# Fitting a minibinder to a PilZ domain

The target is a PilZ domain-containing protein from Nitrospirota. Its binding site spreads across beta strands and their neighbouring loops to a helix near the C-terminus.

Target sequence: MERRQHRRVPVQLQGFLLGNSHETEAVTLDLSVGGARFDCDLEVYPGKVIRVRLVIPGAEEPVSIDEGRVQWVEGDTFGVSFQNVMPDELDELEQLINEFEEAEDGGHA

The 70-residue binder meets it with a proline-rich N-terminal loop and two helices.

Starting binder: NPNPFNSPPGAPPESLEEEAMALLGNLRTQIYMARKYPKDGKMRAFLARNSKRLIRRMRRFIRKVRRALQ

The predicted pose of the binder on its target:
Amino acid sequence: MERRQHRRVPVQLQGFLLGNSHETEAVTLDLSVGGARFDCDLEVYPGKVIRVRLVIPGAEEPVSIDEGRVQWVEGDTFGVSFQNVMPDELDELEQLINEFEEAEDGGHA
Amino acid sequence: NPNPFNSPPGAPPESLEEEAMALLGNLRTQIYMARKYPKDGKMRAFLARNSKRLIRRMRRFIRKVRRALQ
Repeated sequence: MERRQHRRVPVQLQGFLLGNSHETEAVTLDLSVGGARFDCDLEVYPGKVIRVRLVIPGAEEPVSIDEGRVQWVEGDTFGVSFQNVMPDELDELEQLINEFEEAEDGGHA
Repeated sequence: NPNPFNSPPGAPPESLEEEAMALLGNLRTQIYMARKYPKDGKMRAFLARNSKRLIRRMRRFIRKVRRALQ
């Protein structure tokens, strides 16, 4: 069976999003190596670039993504495409996604 | 064949069924996180706050379903 091109897991991680001068707390609604959906009060619009920090359980440092591009907005939620993710950060995301996929017993293979 | 996890990164659910599956997934992963990190006080505090967010999203979803049935 062919592996899906996106590996989105419905994990809810604490995030901190920077659009202007202050970070705003957010939570992911799902996550992949290429992006995430967020529940966050930050005022955004499609095309806006924000910085994203994701708190990874068990890790000493958050995953930092300098360029998250807002793709769509629906009320308090919006989708962000991750750009220019550093290799170490990408590895952290892949490992977390693998863990949640394994916990789901392949229900989305 | 809707699957909320086949869409592009960050894309919203395209149907009520997809949204329901996404909400169920959020609940399941919240339970998973609570079980995996039982002694992590920061995680427990975050999950407690996040439960309120999840409840709000579930209520909003229920209102959507009621509107669709009228």

All structures and binding outcomes here are computational predictions, with nothing measured. Each design edits the parent, meaning the best binder so far.

## The N-terminal loop and its partner helices

Is binding lower or higher after editing Pro13 to Asp and Arg57 to Tyr?

Prediction: Lower. The loop gives up proline's packing against target Arg37. In helix 2, tyrosine hydrogen-bonds to target Asp39, but arginine's salt bridge there and its hydrogen bond to target Gln12 disappear. The binder also shifts, and either edit could be responsible.

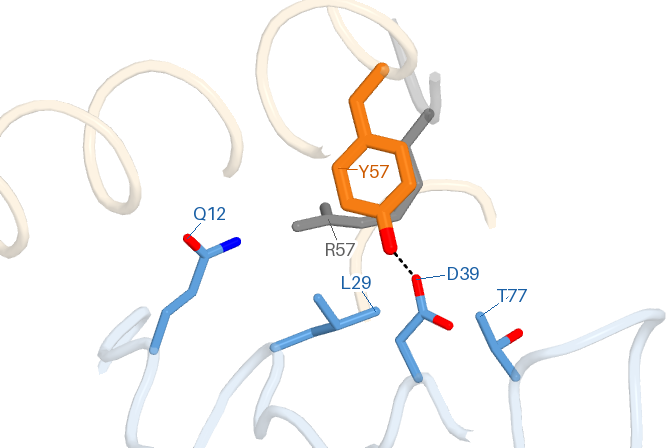
Arg57 to Tyr, old side chain gray and new orange, with target Gln12, Leu29 and Asp39 in blue. Throughout, dashed lines are the polar contacts of just the one model drawn; the text goes by what most predictions agree on, which may be fewer bonds.

Should we expect Gly10 to Ala and Thr29 to Ser to leave binding intact, or change it?

Prediction: Change it, for the better. Ala10 keeps the loop's backbone hydrogen bond to target Trp72 and adds packing against target Arg8 and Arg37. In helix 1, position 29 moves its hydrogen bond along the target backbone from Pro10 to Gln12. Either may help, and both carry forward.

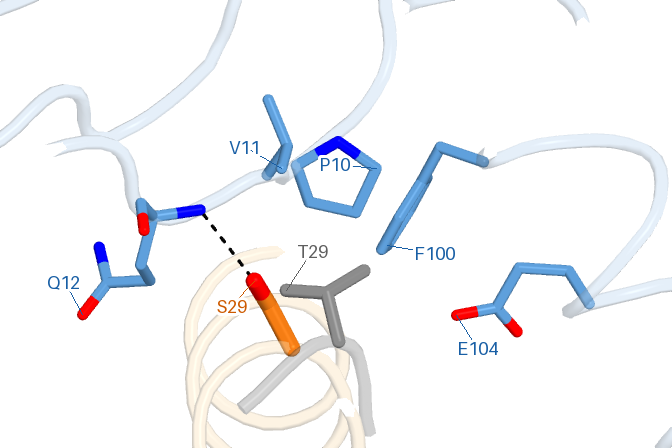
Thr29 to Ser, with target Pro10, Val11, Gln12 and Phe100.

True or false: compared with the parent, Pro9 to Asn plus Tyr32 to Arg changes binding very little.

Prediction: False; binding deteriorates. Pro9 rests against target Gln71 and Gly79 through Ser81, whereas asparagine finds no lasting partner. Arg32 adds a salt bridge from helix 1 to target Glu104, apparently too little to rescue the pair.

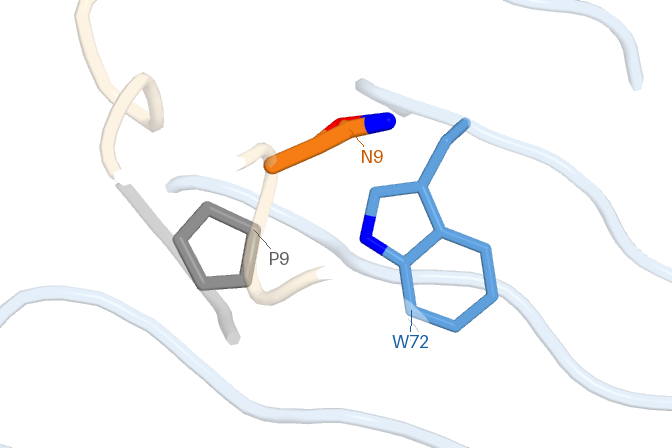
Pro9 to Asn near target Trp72, with the old binder overlaid on the new pose.

Is Pro9 to Asn with Ala11 to Gly neutral for binding?

Prediction: Yes, about neutral. Proline's packing goes again, but Gly11 makes a backbone hydrogen bond to target Arg37, which alanine only grazes. Loss and gain may cancel, and the parent stays.

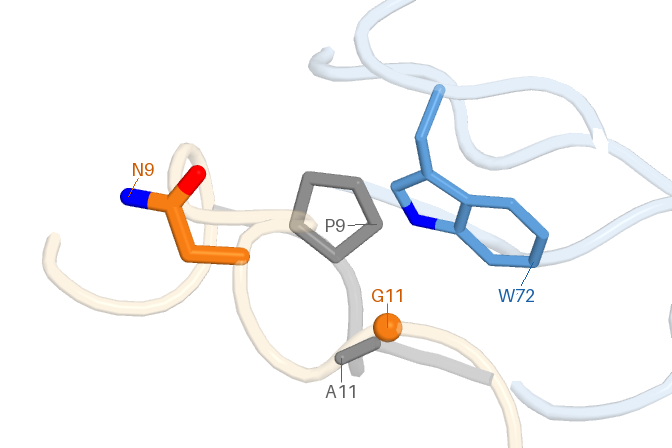
Pro9 to Asn and Ala11 to Gly near target Trp72, with the old binder overlaid on the new pose.

Up, down or flat: how do Ala11 to Gly and Ala22 to Phe affect binding?

Prediction: Up. Ala22 in helix 1 hardly reaches the target, while the larger ring lies against target Arg8, Pro10 and Asp30. Gly11 adds a backbone hydrogen bond to that same arginine. Both plausibly contribute, and both are kept.

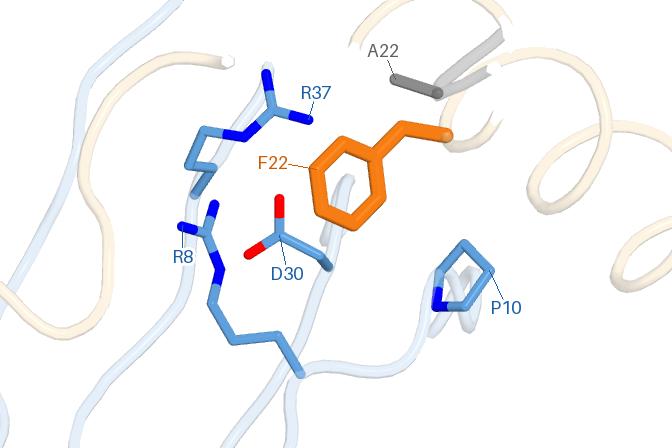
Ala22 to Phe, with target Arg8, Pro10 and Asp30.

## Around the target's Gln12 and neighbouring strands

Is binding lower or higher after Phe46 to Asp?

Prediction: Much lower. In helix 2, Phe46 covers target Leu13, Gln14 and Val27, while aspartate only brushes the glutamine. A short, charged side chain seems poorly suited to this largely hydrophobic patch.

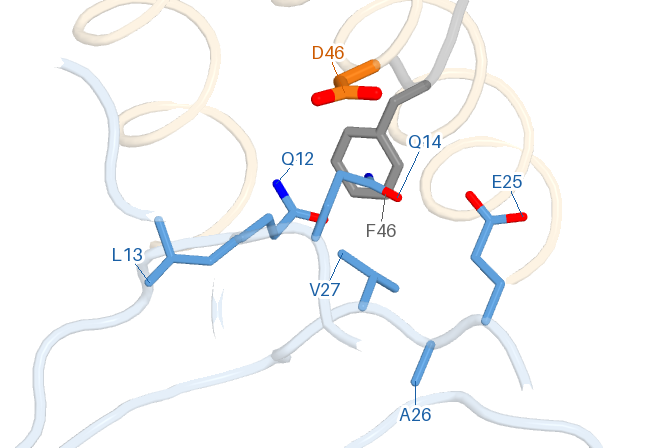
Phe46 to Asp, with target Leu13, Gln14 and Val27.

Should Ala10 to Pro and Asn26 to Ser leave binding intact, or change it?

Prediction: Change it, much for the worse. Proline keeps the bond to target Trp72 but trades packing on target Ala36 and Gly79 for Arg8. In helix 1, the shorter serine replaces asparagine's hydrogen bonds to the target backbone at Pro10 and Leu29 with a backbone bond to target Gln12. The two effects cannot be separated.

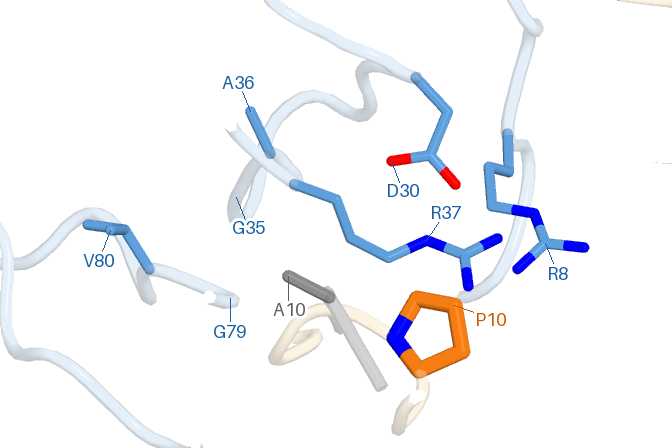
Ala10 to Pro, with target Arg8, Ala36 and Gly79.

True or false: Gln30 to Leu changes the parent's binding very little.

Prediction: False; binding deteriorates. Both side chains merely skim target Gln12 from helix 1, so local contacts do not explain it. Farther away, binder Gly11 and Phe22 lose hold of target Arg8, though other loop contacts form.

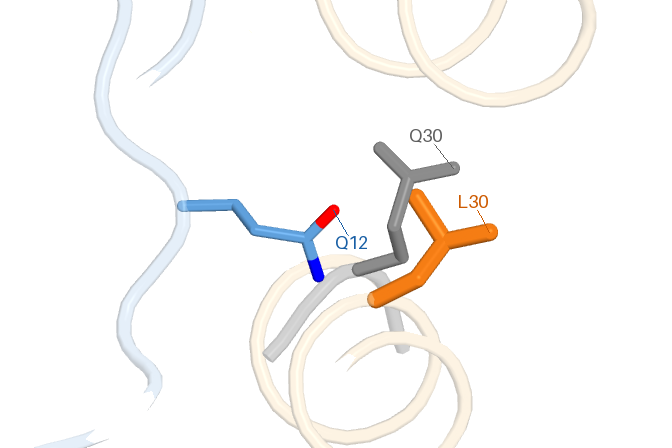
Gln30 to Leu, with target Gln12.

## Along the target's loops

Is Pro9 to Asn, on its own, a neutral edit?

Prediction: No, it's beneficial. Position 9 moves from target Gly34 and Ser81 to the polar His6 and Ser32, and binder Pro8 gains a backbone hydrogen bond to target Arg8. Asparagine finds no steady partner in the earlier pairings, so its value probably depends on the surrounding sequence. The edit carries forward.

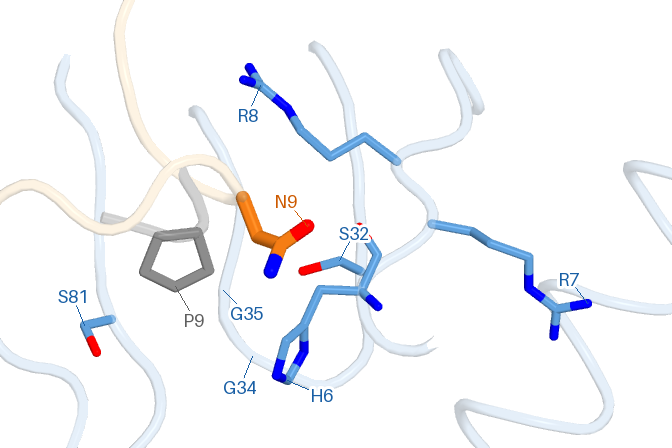
Pro9 to Asn, with target His6, Ser32, Gly34 and Ser81.

Up, down or flat: where does binding go with Pro12 to Tyr and Met33 to Asn?

Prediction: Sharply down. Tyr12 preserves the loop's packing against target Trp72 and adds a hydrogen bond to target Glu74. In helix 1, the short, polar Asn33 scarcely reaches target Pro57, where methionine rests. Lost hydrophobic contact is a plausible cause, but so is removing a rigid proline.

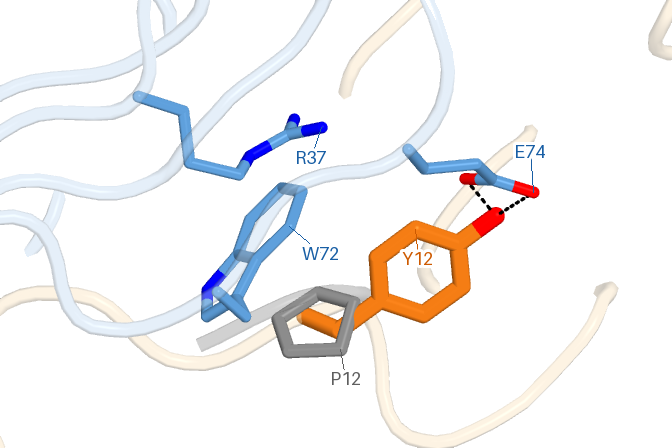
Pro12 to Tyr, with target Trp72 and Glu74.

Is binding lower or higher after Met33 to Leu?

Prediction: Neither; essentially the same. Leucine also sits against target Pro57, suggesting that another hydrophobic side chain of similar size can serve here. The parent keeps methionine.

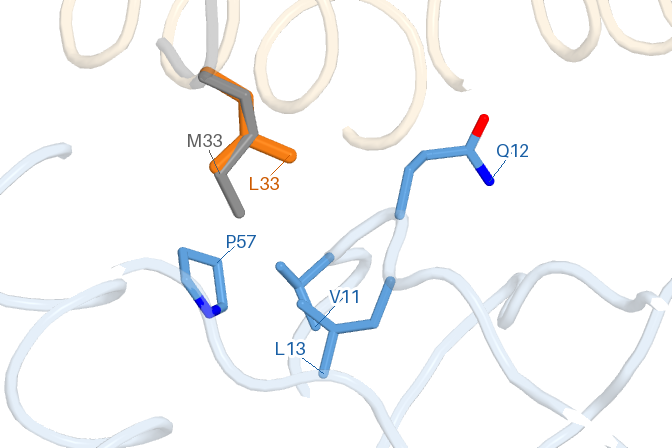
Met33 to Leu, with target Val11, Leu13 and Pro57.

Should we expect Phe22 to Asp and Arg53 to Lys to preserve binding, or change it?

Prediction: Change it, for the worse. Asp22 forms a salt bridge with target Arg37, and Lys53, replacing a loosely engaged arginine in helix 2, forms one with target Asp39. These may not repay the loss of the ring's packing against target Arg8 and Asp30 and the loop's backbone bonds to that arginine.

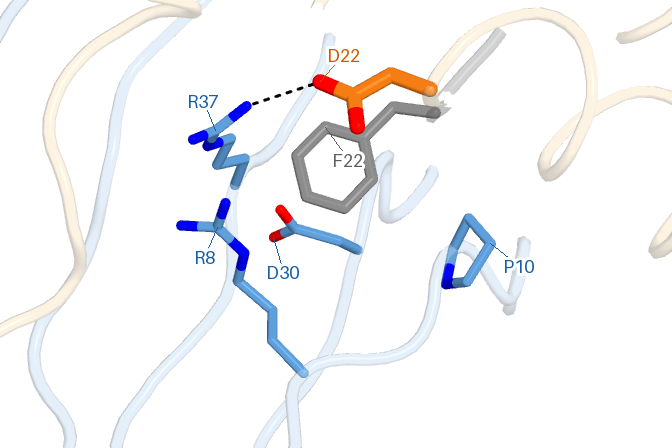
Phe22 to Asp, with target Arg8, Asp30 and Arg37.

True or false: Asn9 to Pro with Asn26 to Asp makes little difference to binding.

Prediction: False; binding deteriorates greatly. Proline undoes a favorable edit, leaving target His6 and Ser32 for the strands as the binder shifts. Asp26 gains a salt bridge with target Arg37 but loses the bonds to the target backbone at Pro10 and Leu29. Like serine, it lacks asparagine's hydrogen-donating amide, which may explain part of the drop.

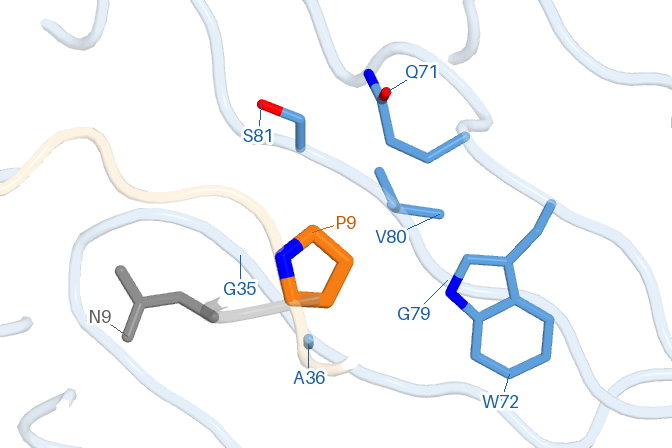
Asn9 to Pro, with target Ala36, Gln71, Gly79, Val80 and Ser81.

## The strand surface and its edges

Is Phe46 to Tyr neutral as far as binding goes?

Prediction: No, it's detrimental. Tyrosine hydrogen-bonds to the target backbone at Leu13 and Gln14 but stops packing against that leucine, and binder Asn50 loses its bond to target Gln12. As with aspartate, the patch appears to prefer a nonpolar partner.

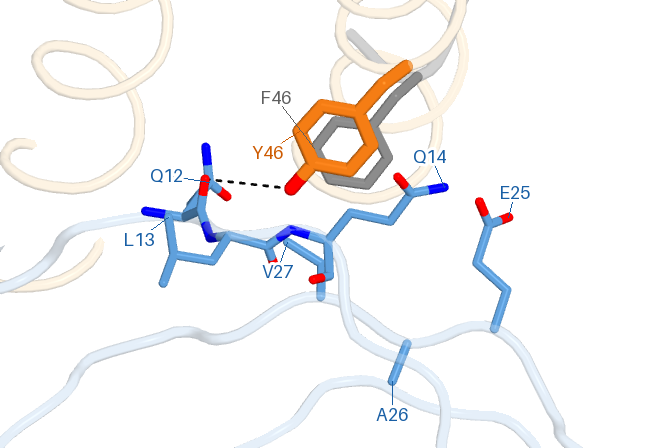
Phe46 to Tyr, with target Gln12, Leu13, Gln14 and Val27.

Up, down or flat: how does Ala10 to Gly affect binding?

Prediction: Down. The backbone bond to target Trp72 survives, but packing against target Gly79 and Val80 goes. Alanine's methyl probably fills a small space that glycine leaves empty and proline may fit poorly.

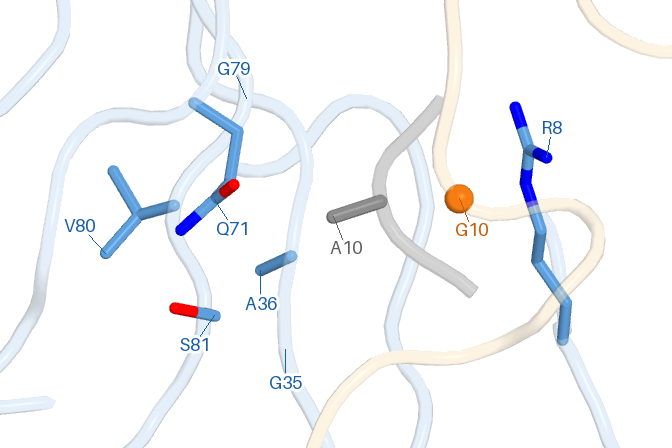
Ala10 to Gly, with target Gly79 and Val80.

Is binding lower or higher after Gly25 to Trp?

Prediction: Much lower. Gly25 in helix 1 only grazes target Pro10, while tryptophan presses against it and target His108. The binder shifts and loses its backbone bonds to target Arg8, suggesting that the bulky ring wedges it out of place.

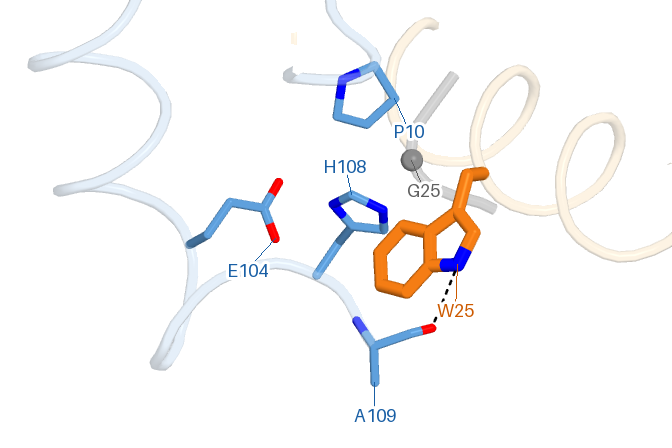
Gly25 to Trp, with target Pro10 and His108.

Should Met43 to Trp and Arg53 to His leave binding intact, or change it?

Prediction: Change it, much for the worse. Contacts at these helix 2 positions explain little: Trp43 still meets target Pro57, and His53 remains marginal. Elsewhere, binder Ser29 loses its hold on target Gln12, and binder Arg57 approaches the like-charged target Arg37.

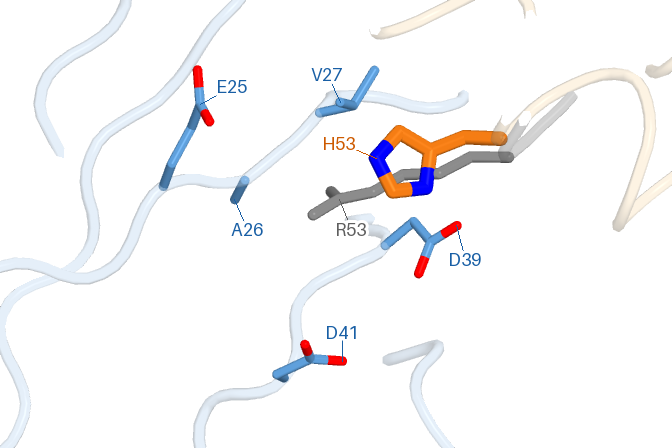
Arg53 to His, with target Glu25, Val27, Asp39 and Asp41.

## What this target wants from a binder

The best design combines Pro9 to Asn, Gly10 to Ala, Ala11 to Gly, Ala22 to Phe and Thr29 to Ser. It is predicted to bind far better than the start, with a confidently modelled interface.

Final binder: NPNPFNSPNAGPPESLEEEAMFLLGNLRSQIYMARKYPKDGKMRAFLARNSKRLIRRMRRFIRKVRRALQ

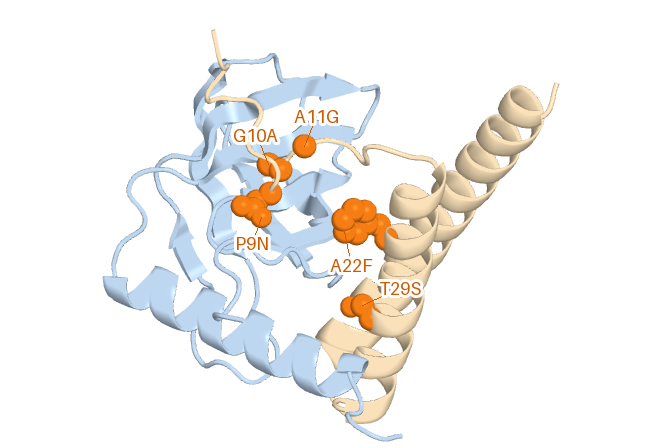
The final complex, target pale blue and binder pale orange, with side chains that differ from the start as orange spheres.

In the binder's loop, the predictions favor backbone hydrogen bonds to target Arg8 and Trp72, a small alanine at position 10 and, in this setting, asparagine at 9. Gly11, the aromatic Phe22 and the small, polar Ser29 belong to favorable pairs, though none is tested alone.

On the helices, they favor a nonpolar ring at 46 against target Leu13 and Val27, methionine or leucine at 33 against target Pro57, and glutamine over leucine at 30. Paired edits suggest keeping the Asn26 amide, which grips the target backbone. Binder Lys36, Arg49, Arg56 and Arg57 supply positive partners for acidic target residues.

The predictions disfavor bulk at 25, polarity at 46, and trading established packing or backbone hydrogen bonds for a new salt bridge.